Antibody mutations at an interface with ClpS

The target was the ATP-dependent Clp protease adapter protein ClpS from Helicobacter cetorum.

Target sequence: MLNKTQRMPMHLKQVCEFLESLIPILENPREVAPMHKIPTPTMSQVVMLNDSTTTMDFVVSVLREFFDKPLEEAQNIMLSVHHDGEGVCGIYPYDIAVYKAECVKEKARALNFPLKLVVEEIK

Starting antibody Fv, numbered sequentially along each chain: VH: QVQLVQSGAEVKKPGASVKVSCKASGYTSKYLNINWVRQAPGQGLEWMGWIRFGDGKTDYAQKVQGRVTMTADTSTSTAYMDLRSLRSDDTAVYYCARIHSRDGGKLFSVWGQGTTVTVSS VL: DIVMTQTPLSLSVTPGQPASISCKSSQSLENSPGFTFLYWYLQKPGQPPQLLIYEVSNRASGVPDRFSGSGSGTDFTLKISRVEAEDVGIYYCMQNLQSPATFGQGTKVEIK

Here is the predicted structure of the unmutated complex.
């Protein structure tokens, strides 16, 4: 298991933080004028895939930081990745799902982890 | 529920190859791992490796590295294990398996019925 | 590779009596916050193996509570509080902490 410094490049971290700040708005839109609801975006799931290099501690940390998982749930997802070869990180509108996956992949690459995340549309 | 159904028994001569198939049904995700485990007559279980549907990634036990190729056809939901340069000590029952699967917070396993491969002169 | 060693390799038990199987690993199976990657499988006669106990002490789905697992580090134990006829078969411990996954030699449990 590698224990490199686990930080993202600053510009990516700033962009990831901006998109994360939008999630409550998208999940709980605040109407200002017309009472029409915002159309529901296409929903997708982010799936994390197992590899032999990425540490379990890193997986738990990104599930907590980028997917807002409580510790127990993050550990269960990490165990699913280890045991089943995959784990569902969360369900989001497509654009948000893609961005979260990219943020995590870039953080992983900064630590030389080959962690793979895929985004699958939910029908 | 996930089910794994394997191809039938094979009789082979030393030096030949065997290809065992494992058809998965009841899957909802295309990135699931299929493990291969063998058991020689009267012996214990030996893990051989796994293959992941979706991207075809593999991990092989060192003991069979170089003689085994595992593949997966996502369109037919079928995994394959190809063992080459067979020796008499490759005589075994070959299982495909999901060694661990989660259902409502508890784990369980799913195993194919086994494929007997006999290697004899 | 992590070597898994079971004792005994064979066990004859009077129905209704307890049974105990030991499994020892060549190195610690603990590698994340409190998780230990030790598993027990049962292979009944003529059947493929099936998961019995996961992560040392948790029963898999459908496993009766007469089965219990314990241990830590490198020393683990499977106990059957009251052996029944359906419990006959070969019991394997297995580690899935690191590749390759490895099994113990197996313990054959028979009814006297």
């Amino acid at each position: 298991m590698l224990n490199k410094t686990q930080r993202m490049p600053m510009h990516l971290k700033q962009v990831c933080e901006f998109l994360e700040s939008l999630i409550p708005i998208l999940e709980n839109p605040r109407e200002v004028a017309p009472m029409h609801k915002i159309p529901t975006p296409t929903m997708s799931q982010v799936v994390m895939l197992n590899d032999s290099t990425t540490t379990m501690d890193f997986v738990v940390s990104v599930l907590r930081e980028f997917f807002d998982k409580p510790l127990e749930e993050a550990q269960n997802i990490m165990l699913s990745v280890h045991h089943d070869g995959e784990g569902v990180c969360g369900i989001y509108p497509y654009d948000i799902a893609v961005y979260k996956a990219e943020c995590v992949k870039e953080k992983a690459r900064a630590l030389n982890f080959p962690l793979k995340l895929v985004v699958e549309e939910i029908k | 529920q996930v089910q794994l159904v394997q191809s039938g028994a094979e009789v082979k001569k030393p030096g030949a190859s065997v290809k065992v198939s494992c058809k998965a049904s009841g899957y909802t995700s295309k990135y699931l791992n299929i493990n291969w485990v063998r058991q020689a007559p009267g012996q214990g279980l030996e893990w051989m490796g796994w293959i992941r549907f979706g991207d075809g990634k593999t991990d092989y036990a060192q003991k069979v590295q170089g003689r085994v190729t595992m593949t997966a056809d996502t369109s037919t939901s079928t995994a394959y294990m190809d063992l080459r340069s067979l020796r008499s000590d490759d005589t075994a029952v070959y299982y495909c398996a999901r060694i661990h699967s989660r259902d409502g917070g508890k784990l369980f396993s799913v195993w194919g019925q086994g494929t007997t491969v006999t290697v004899s002169s | 590779d992590i070597v898994m060693t079971q004792t005994p390799l064979s066990l004859s038990v009077t129905p209704g009596q307890p049974a105990s199987i030991s499994c020892k690993s060549s190195q610690s199976l603990e590698n994340s916050p409190g998780f230990t990657f030790l598993y027990w499988y049962l292979q009944k006669p003529g059947q493929p193996p099936q998961l019995l106990i996961y992560e040392v002490s948790n029963r898999a789905s459908g496993v009766p509570d007469r089965f219990s697992g314990s241990g830590s580090g490198t020393d683990f134990t499977l106990k059957i509080s009251r052996v029944e006829a359906e419990d006959v078969g070969i019991y394997y411990c297995m580690q899935n902490l690191q590749s390759p996954a490895t099994f113990g030699q197996g313990t054959k449990v028979e009814i006297k």

All structures were computed, so every effect on binding is a prediction rather than a measurement.

The first mutant combined heavy-chain R52G with light-chain F37E, and predicted binding was diminished relative to the starting design. In CDR-H2, Arg52 had rested against target Leu49 and hydrogen-bonded to the backbone of target Asn50. In CDR-L1, Phe37 had covered Met56, Leu79 and His82 on the target's helices. Glycine has no side chain, and glutamate brings charge to a largely nonpolar patch, so either mutation could have been responsible. The mutant could not be placed reliably on ClpS, and the starting design remained the incumbent, the best design so far and the basis for the next mutant.

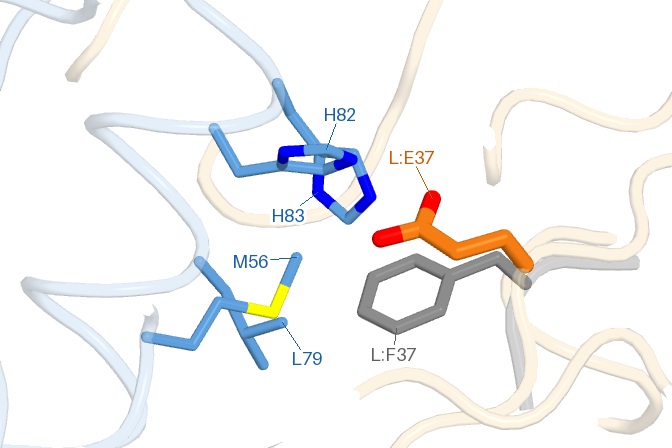
Light-chain F37E laid onto the earlier design's pose, with the old side chain gray, the new one orange, and target Met56, Leu79, His82 and His83 blue. In every panel, a dashed line is a polar contact in that particular model; the text counts only contacts that most of the models share.

The heavy-chain Y31N/light-chain F35Y mutant was predicted to engage the target less strongly than the incumbent did. Tyr31 of CDR-H1 had lain across the target's strand residues Leu49, Val118 and Glu120, while Phe35 of CDR-L1 had met its helical Gln75, Met78 and Leu79. Asparagine offers much less surface than an aromatic ring, and tyrosine adds a hydroxyl that needs a partner if buried. The resulting pose was uncertain, and the two effects could not be separated.

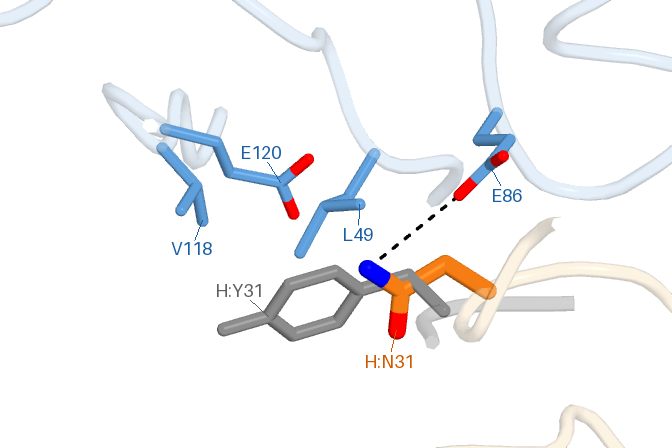
Heavy-chain Y31N with target Leu49, Glu86, Val118 and Glu120.

With heavy-chain N33Q/R52W engineered into it, the antibody was expected to be a looser partner. Asn33 of CDR-H1 had sat against target Gly85, and glutamine lengthened it by one carbon. Tryptophan replaced the flexible arginine that had reached target Leu49 and Asn50 with a rigid ring system, which may have been unable to make the same backbone hydrogen bond. No dependable pose emerged to confirm this, and the pair was dropped.

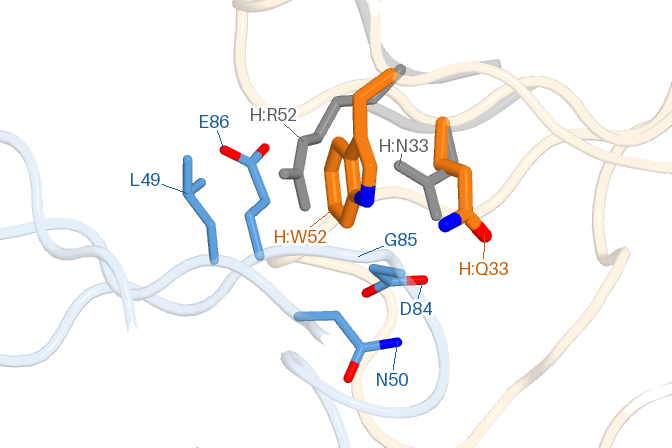
Heavy-chain N33Q/R52W laid onto the earlier pose, with target Leu49, Asn50, Asp84, Gly85 and Glu86.

The light-chain Y39W substitution reduced predicted affinity. Tyr39 of CDR-L1 had both pressed against target His83 and hydrogen-bonded to it. Tryptophan is also aromatic, but it is larger and lacks the hydroxyl. Although the new contacts were unresolved, the result suggested that this site depended on the particular shape or polar tip of tyrosine.

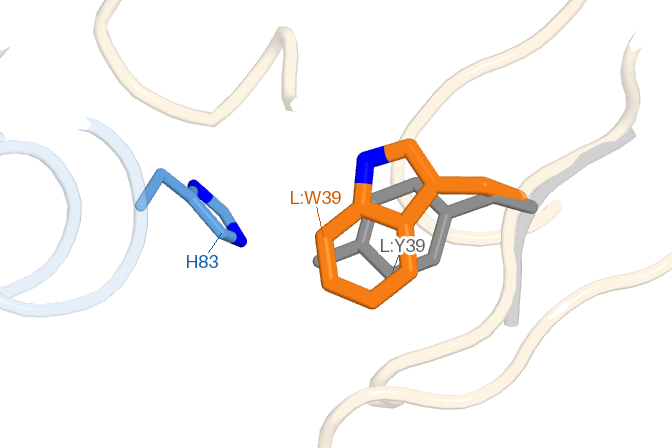
Light-chain Y39W laid onto the earlier pose beside target His83.

The computed affinity of light-chain E55N, set against the incumbent, came out behind. Glu55 of CDR-L2 had only grazed target Leu79 and His83, and the mutant had no well-defined binding position. Losing a negative charge near a histidine may have mattered, but such faint contacts did not explain the result.

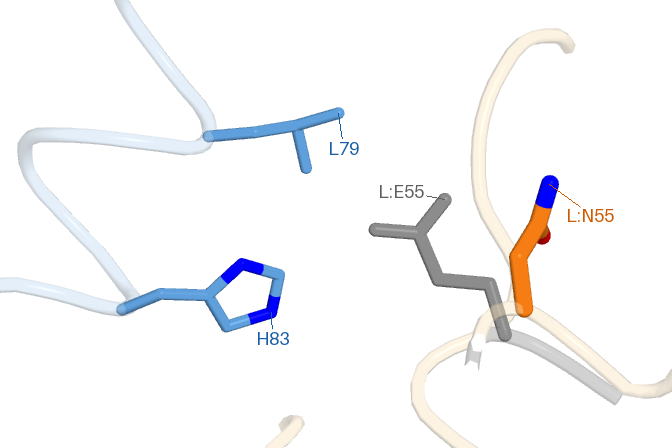
Light-chain E55N laid onto the earlier pose near target Leu79 and His83.

Heavy-chain N33H rendered the modeled antibody less potent at binding the target. The small amide of Asn33 had approached target Gly85, where the surface is essentially backbone. A rigid imidazole ring may have fitted that spot poorly, although the mutant complex was too uncertain to show a clash.

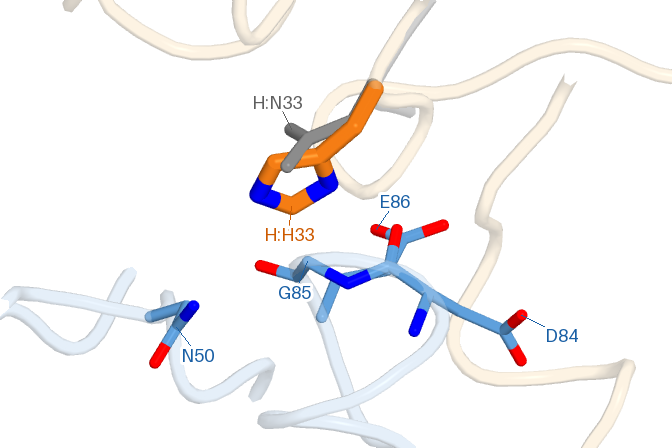
Heavy-chain N33H laid onto the earlier pose, with target Asn50, Asp84, Gly85 and Glu86.

Next, heavy-chain R98D was examined, and predicted binding was diminished by it. Arg98 of CDR-H3 had formed a salt bridge with target Asp84. Aspartate shortened the side chain and reversed its charge, plausibly turning attraction into repulsion. No trustworthy arrangement of the complex was found.

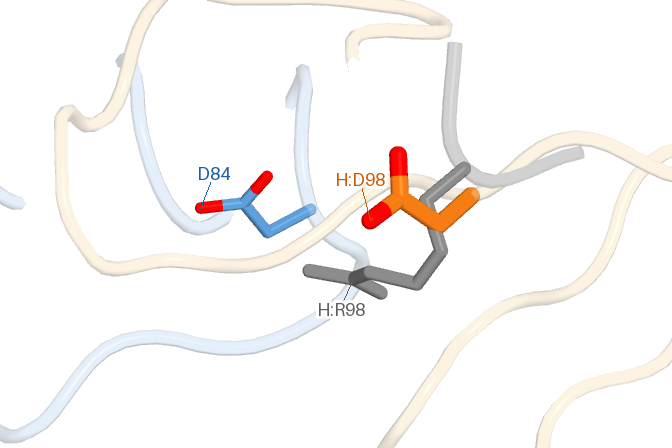
Heavy-chain R98D laid onto the earlier pose beside target Asp84.

The heavy-chain R52I mutant engaged the target less strongly in the predictions than the incumbent did. Isoleucine could in principle supply nonpolar contact with target Leu49, but its side chain cannot hydrogen-bond to the backbone of target Asn50. Its actual placement was unclear, but hydrophobic character alone appeared insufficient here.

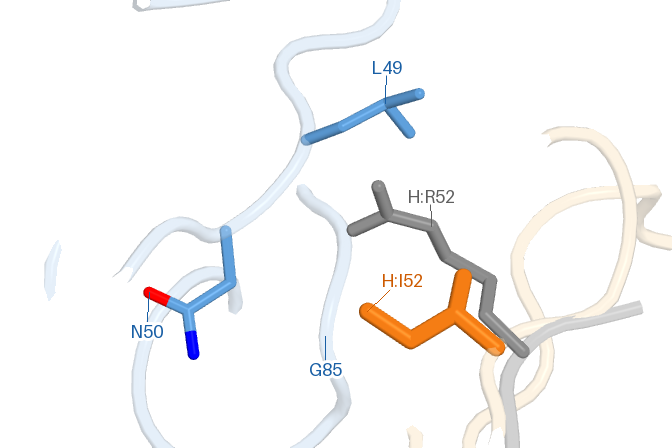
Heavy-chain R52I laid onto the earlier pose, with target Leu49, Asn50 and Gly85.

With heavy-chain K57T built in, the antibody was expected to be a tighter partner. Lys57 of CDR-H2 had only brushed target Asn50, and threonine made no consistent contact with ClpS in this mutant, so direct contacts did not account for the gain. One possibility was that removing a long, positively charged side chain helped a loop that already carried heavy-chain Arg52 and faced target Lys116. K57T was carried forward in the new incumbent.

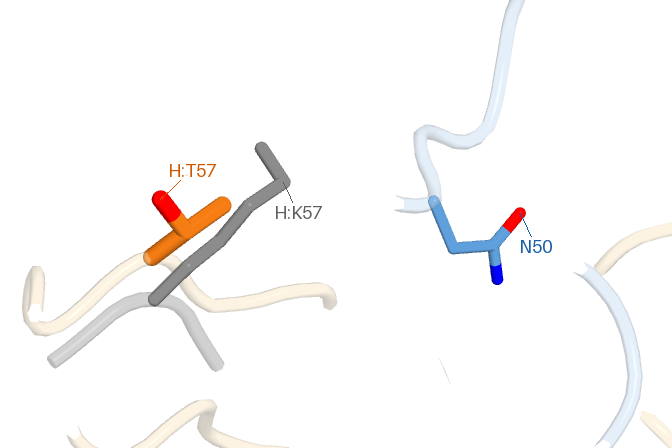
Heavy-chain K57T near target Asn50.

The heavy-chain S29Y/light-chain L97W substitutions sharply reduced predicted affinity. Ser29 of CDR-H1 had hydrogen-bonded to target Glu86, and Leu97 of CDR-L3 had made glancing contact with target His82. Both positions received much larger side chains, and the antibody no longer had a convincing pose. A lost hydrogen bond or crowding at either site could have been the cause.

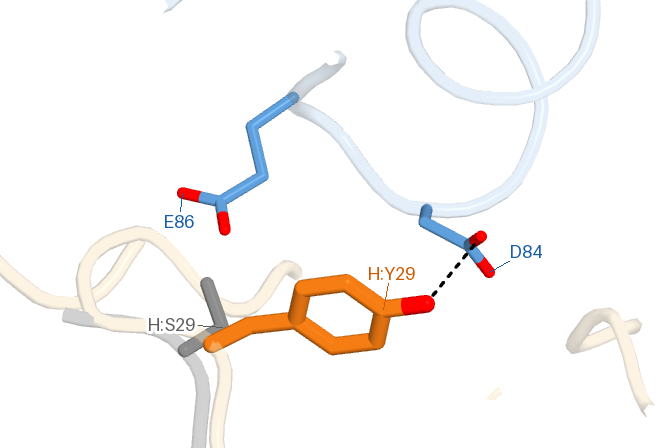
Heavy-chain S29Y with target Asp84 and Glu86.

The modeled affinity of heavy-chain R52K came out far behind that of the incumbent. Lysine kept the positive charge but lacked the reach and flat guanidinium group of the arginine that had met target Leu49 and the Asn50 backbone. As with isoleucine, the pose became unreliable. Together, these single mutations suggested that the site needed the shape and hydrogen-bonding geometry of arginine, which neither charge nor nonpolar bulk could replace.

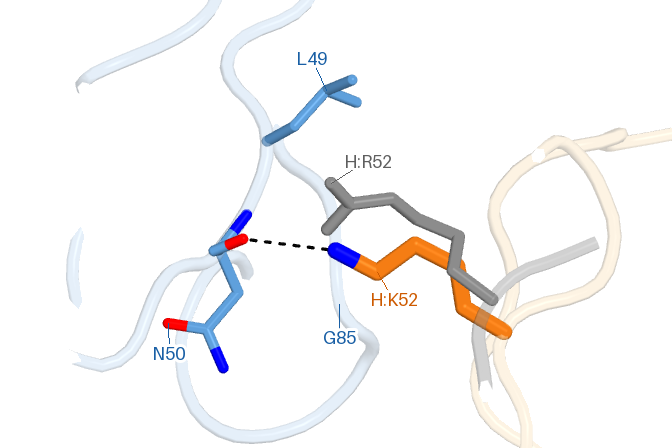
Heavy-chain R52K with target Leu49, Asn50 and Gly85.

Light-chain N96D rendered the antibody far more potent in predicted binding. Asn96 of CDR-L3 had made a backbone hydrogen bond with target His82. Aspartate kept it while adding further hydrogen bonding and close packing with the same histidine. Elsewhere, heavy-chain His100 gained a hydrogen bond to the backbone of target His83, and light-chain Glu55 lost its packing against target Leu79. Aspartate is nearly the size of asparagine but is a stronger hydrogen-bond acceptor, which probably suited the histidine without demanding more room. N96D joined heavy-chain K57T in the incumbent.

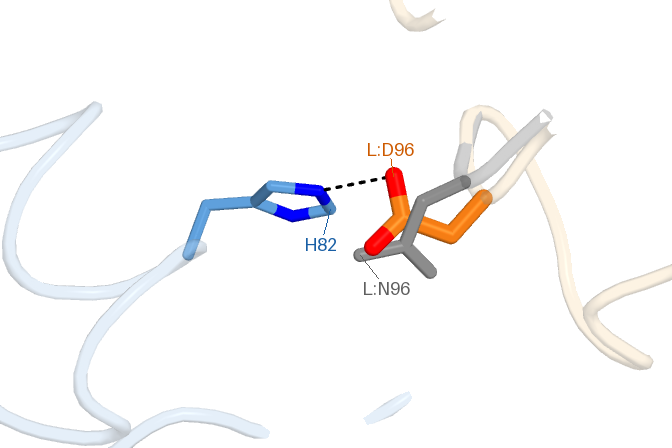
Light-chain N96D beside target His82.

When heavy-chain N33T/light-chain S32E was examined, predicted binding was essentially unaffected. Heavy-chain Asn33 by then only skimmed target Gly85, and threonine made similarly light contact with target Asp84 and Gly85. In CDR-L1, Ser32 had hydrogen-bonded to target Asp57, whereas glutamate scarcely touched it. Either that bond contributed little or the two mutations offset each other. Neither was retained.

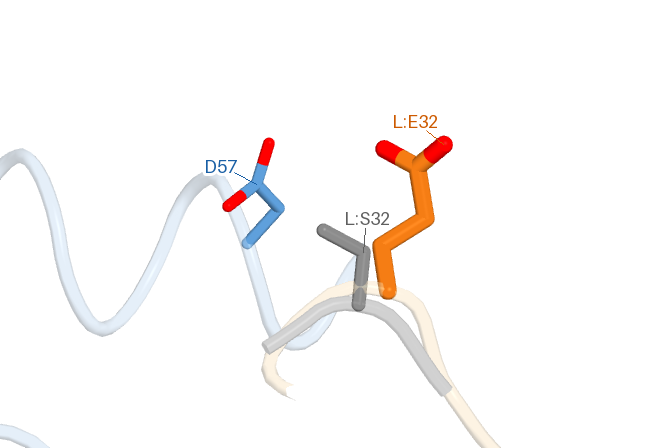
Light-chain S32E beside target Asp57.

The light-chain F37E mutant was predicted to engage the target far less strongly than the incumbent did. Glutamate hydrogen-bonded to target His82 but gave up the ring's packing against target Met56, Leu79 and His82. Other hydrogen bonds appeared, from heavy-chain Asp59 to target Ser52 and from heavy-chain Arg102 and light-chain Glu55 to target His83. However, heavy-chain Arg98 lost its salt bridge with target Asp84, and light-chain Tyr39 and Glu55 no longer packed against target His83. The new polar contacts apparently could not repay the loss of nonpolar burial and the disturbance around it.

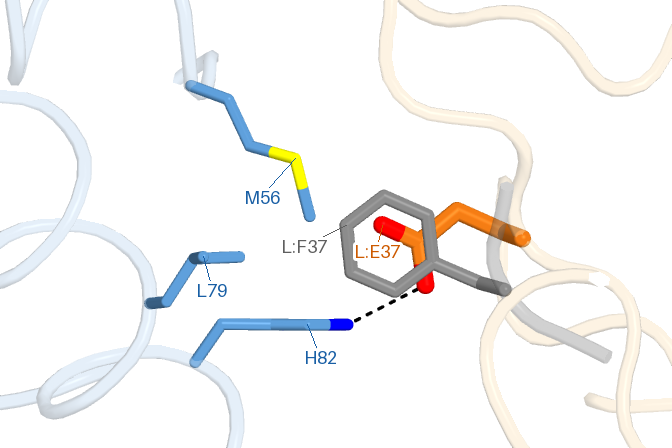
Light-chain F37E with target Met56, Leu79 and His82.

With heavy-chain D55N/light-chain Y39W introduced, the antibody was expected to be a much looser partner. Asp55 of CDR-H2 had formed a salt bridge with target Lys116, which neutral asparagine cannot reproduce, and Y39W again removed the tyrosine that held target His83. The complex could not be modeled with confidence. Because Y39W had already been unfavorable alone, the separate cost of D55N remained unknown.

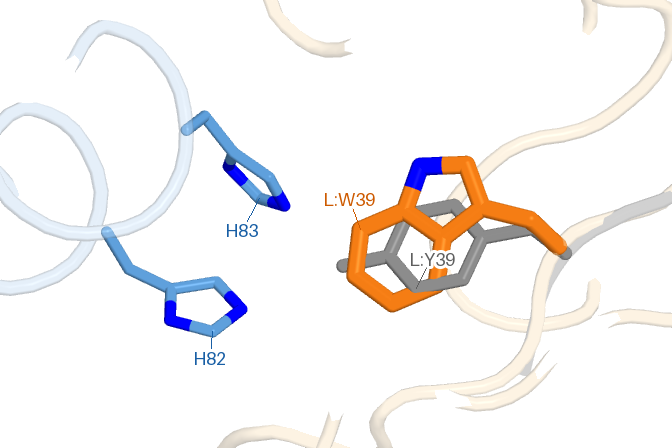
Light-chain Y39W laid onto the earlier pose, with target His82 and His83.

The heavy-chain N33Q/light-chain P33F substitutions enhanced predicted affinity. In CDR-L1, Pro33 had leaned on target Met78, whereas phenylalanine lay against Asp57, Val60 and Gln75 on the target's helices. The heavy-chain glutamine stayed marginal, grazing target Gly85 as asparagine had, and also target Asn50. The broader aromatic contact was a plausible source of the gain, but neither mutation was tested alone. Both entered the incumbent. The result also showed that glutamine could be tolerated here, despite the earlier setback with heavy-chain N33Q/R52W.

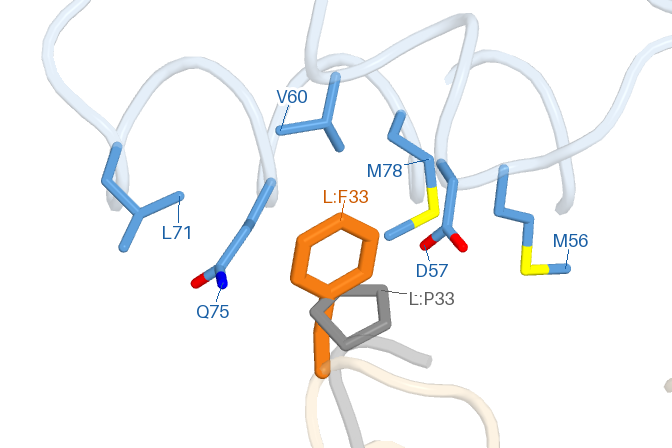
Light-chain P33F with target Met56, Asp57, Val60, Leu71, Gln75 and Met78.

The computed affinity of light-chain S32Y/F37W, set against the incumbent, came out far behind. Tyrosine replaced the serine's hydrogen bond to target Asp57 with a faint touch, while tryptophan met the same target residues as phenylalanine had, Met56, Leu79 and His82. Nearby packing was lost between light-chain Phe33 and target Gln75, and between light-chain Asp96 and target His82. Added bulk in CDR-L1 may have displaced these neighbors, though neither mutation could be blamed individually. The pair was discarded.

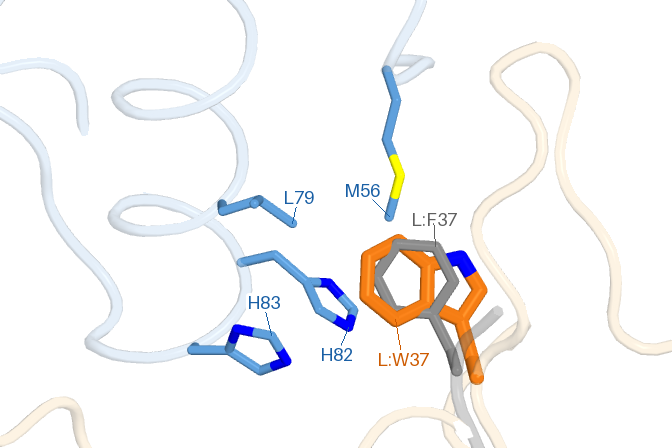
Light-chain F37W with target Met56, Leu79, His82 and His83.

The best design overall carried heavy-chain N33Q/K57T and light-chain P33F/N96D. It was predicted to bind far better than the starting design, and its interface was modeled with confidence.

Final sequence: VH: QVQLVQSGAEVKKPGASVKVSCKASGYTSKYLQINWVRQAPGQGLEWMGWIRFGDGTTDYAQKVQGRVTMTADTSTSTAYMDLRSLRSDDTAVYYCARIHSRDGGKLFSVWGQGTTVTVSS VL: DIVMTQTPLSLSVTPGQPASISCKSSQSLENSFGFTFLYWYLQKPGQPPQLLIYEVSNRASGVPDRFSGSGSGTDFTLKISRVEAEDVGIYYCMQDLQSPATFGQGTKVEIK

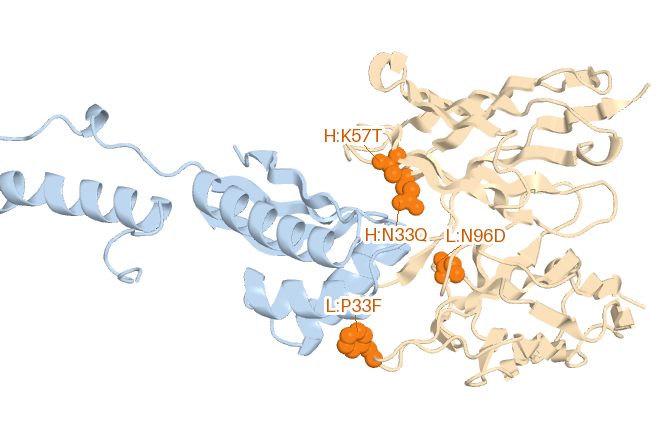
The whole final complex, with ClpS pale blue, the antibody pale orange, and side chains that differ from the start as orange spheres.

On the helical face of ClpS, the predictions favored aromatic side chains of the appropriate size. Light-chain Phe37 covered target Met56, Leu79 and His82, light-chain Phe35 met target Gln75, Met78 and Leu79, and light-chain Phe33 extended the patch to target Asp57 and Val60. The target's adjacent histidines were best served by partners that combined packing with hydrogen bonding: light-chain Asp96 for His82, and light-chain Tyr39 and heavy-chain His100 for His83.

Across the target's strands and the neighboring loop, the predictions favored arginine at heavy-chain position 52 for target Leu49 and Asn50, even though it lay near the like charge of target Lys116. That lysine was met by the acidic heavy-chain Asp55 and, in the final model, by a hydrogen bond from the small heavy-chain Thr57. The best design also kept an aromatic heavy-chain Tyr31 over target Leu49 and Val118, and a small, polar heavy-chain Ser29 beside target Glu86. Heavy-chain Arg98 stayed at target Asp84, ultimately hydrogen-bonding to its backbone.

The single mutations argued against replacing heavy-chain Arg52 even with lysine, reversing the charge of heavy-chain Arg98, or placing histidine at heavy-chain position 33. In the light chain, they argued against an acid at position 37, tryptophan at 39 and asparagine at 55. The paired mutations added a less certain warning about bulky rings at heavy-chain position 29 and light-chain positions 32, 37 and 97. Overall, the predictions favored a binder that kept phenylalanines on the nonpolar helical patch and offered closely fitted polar partners around it.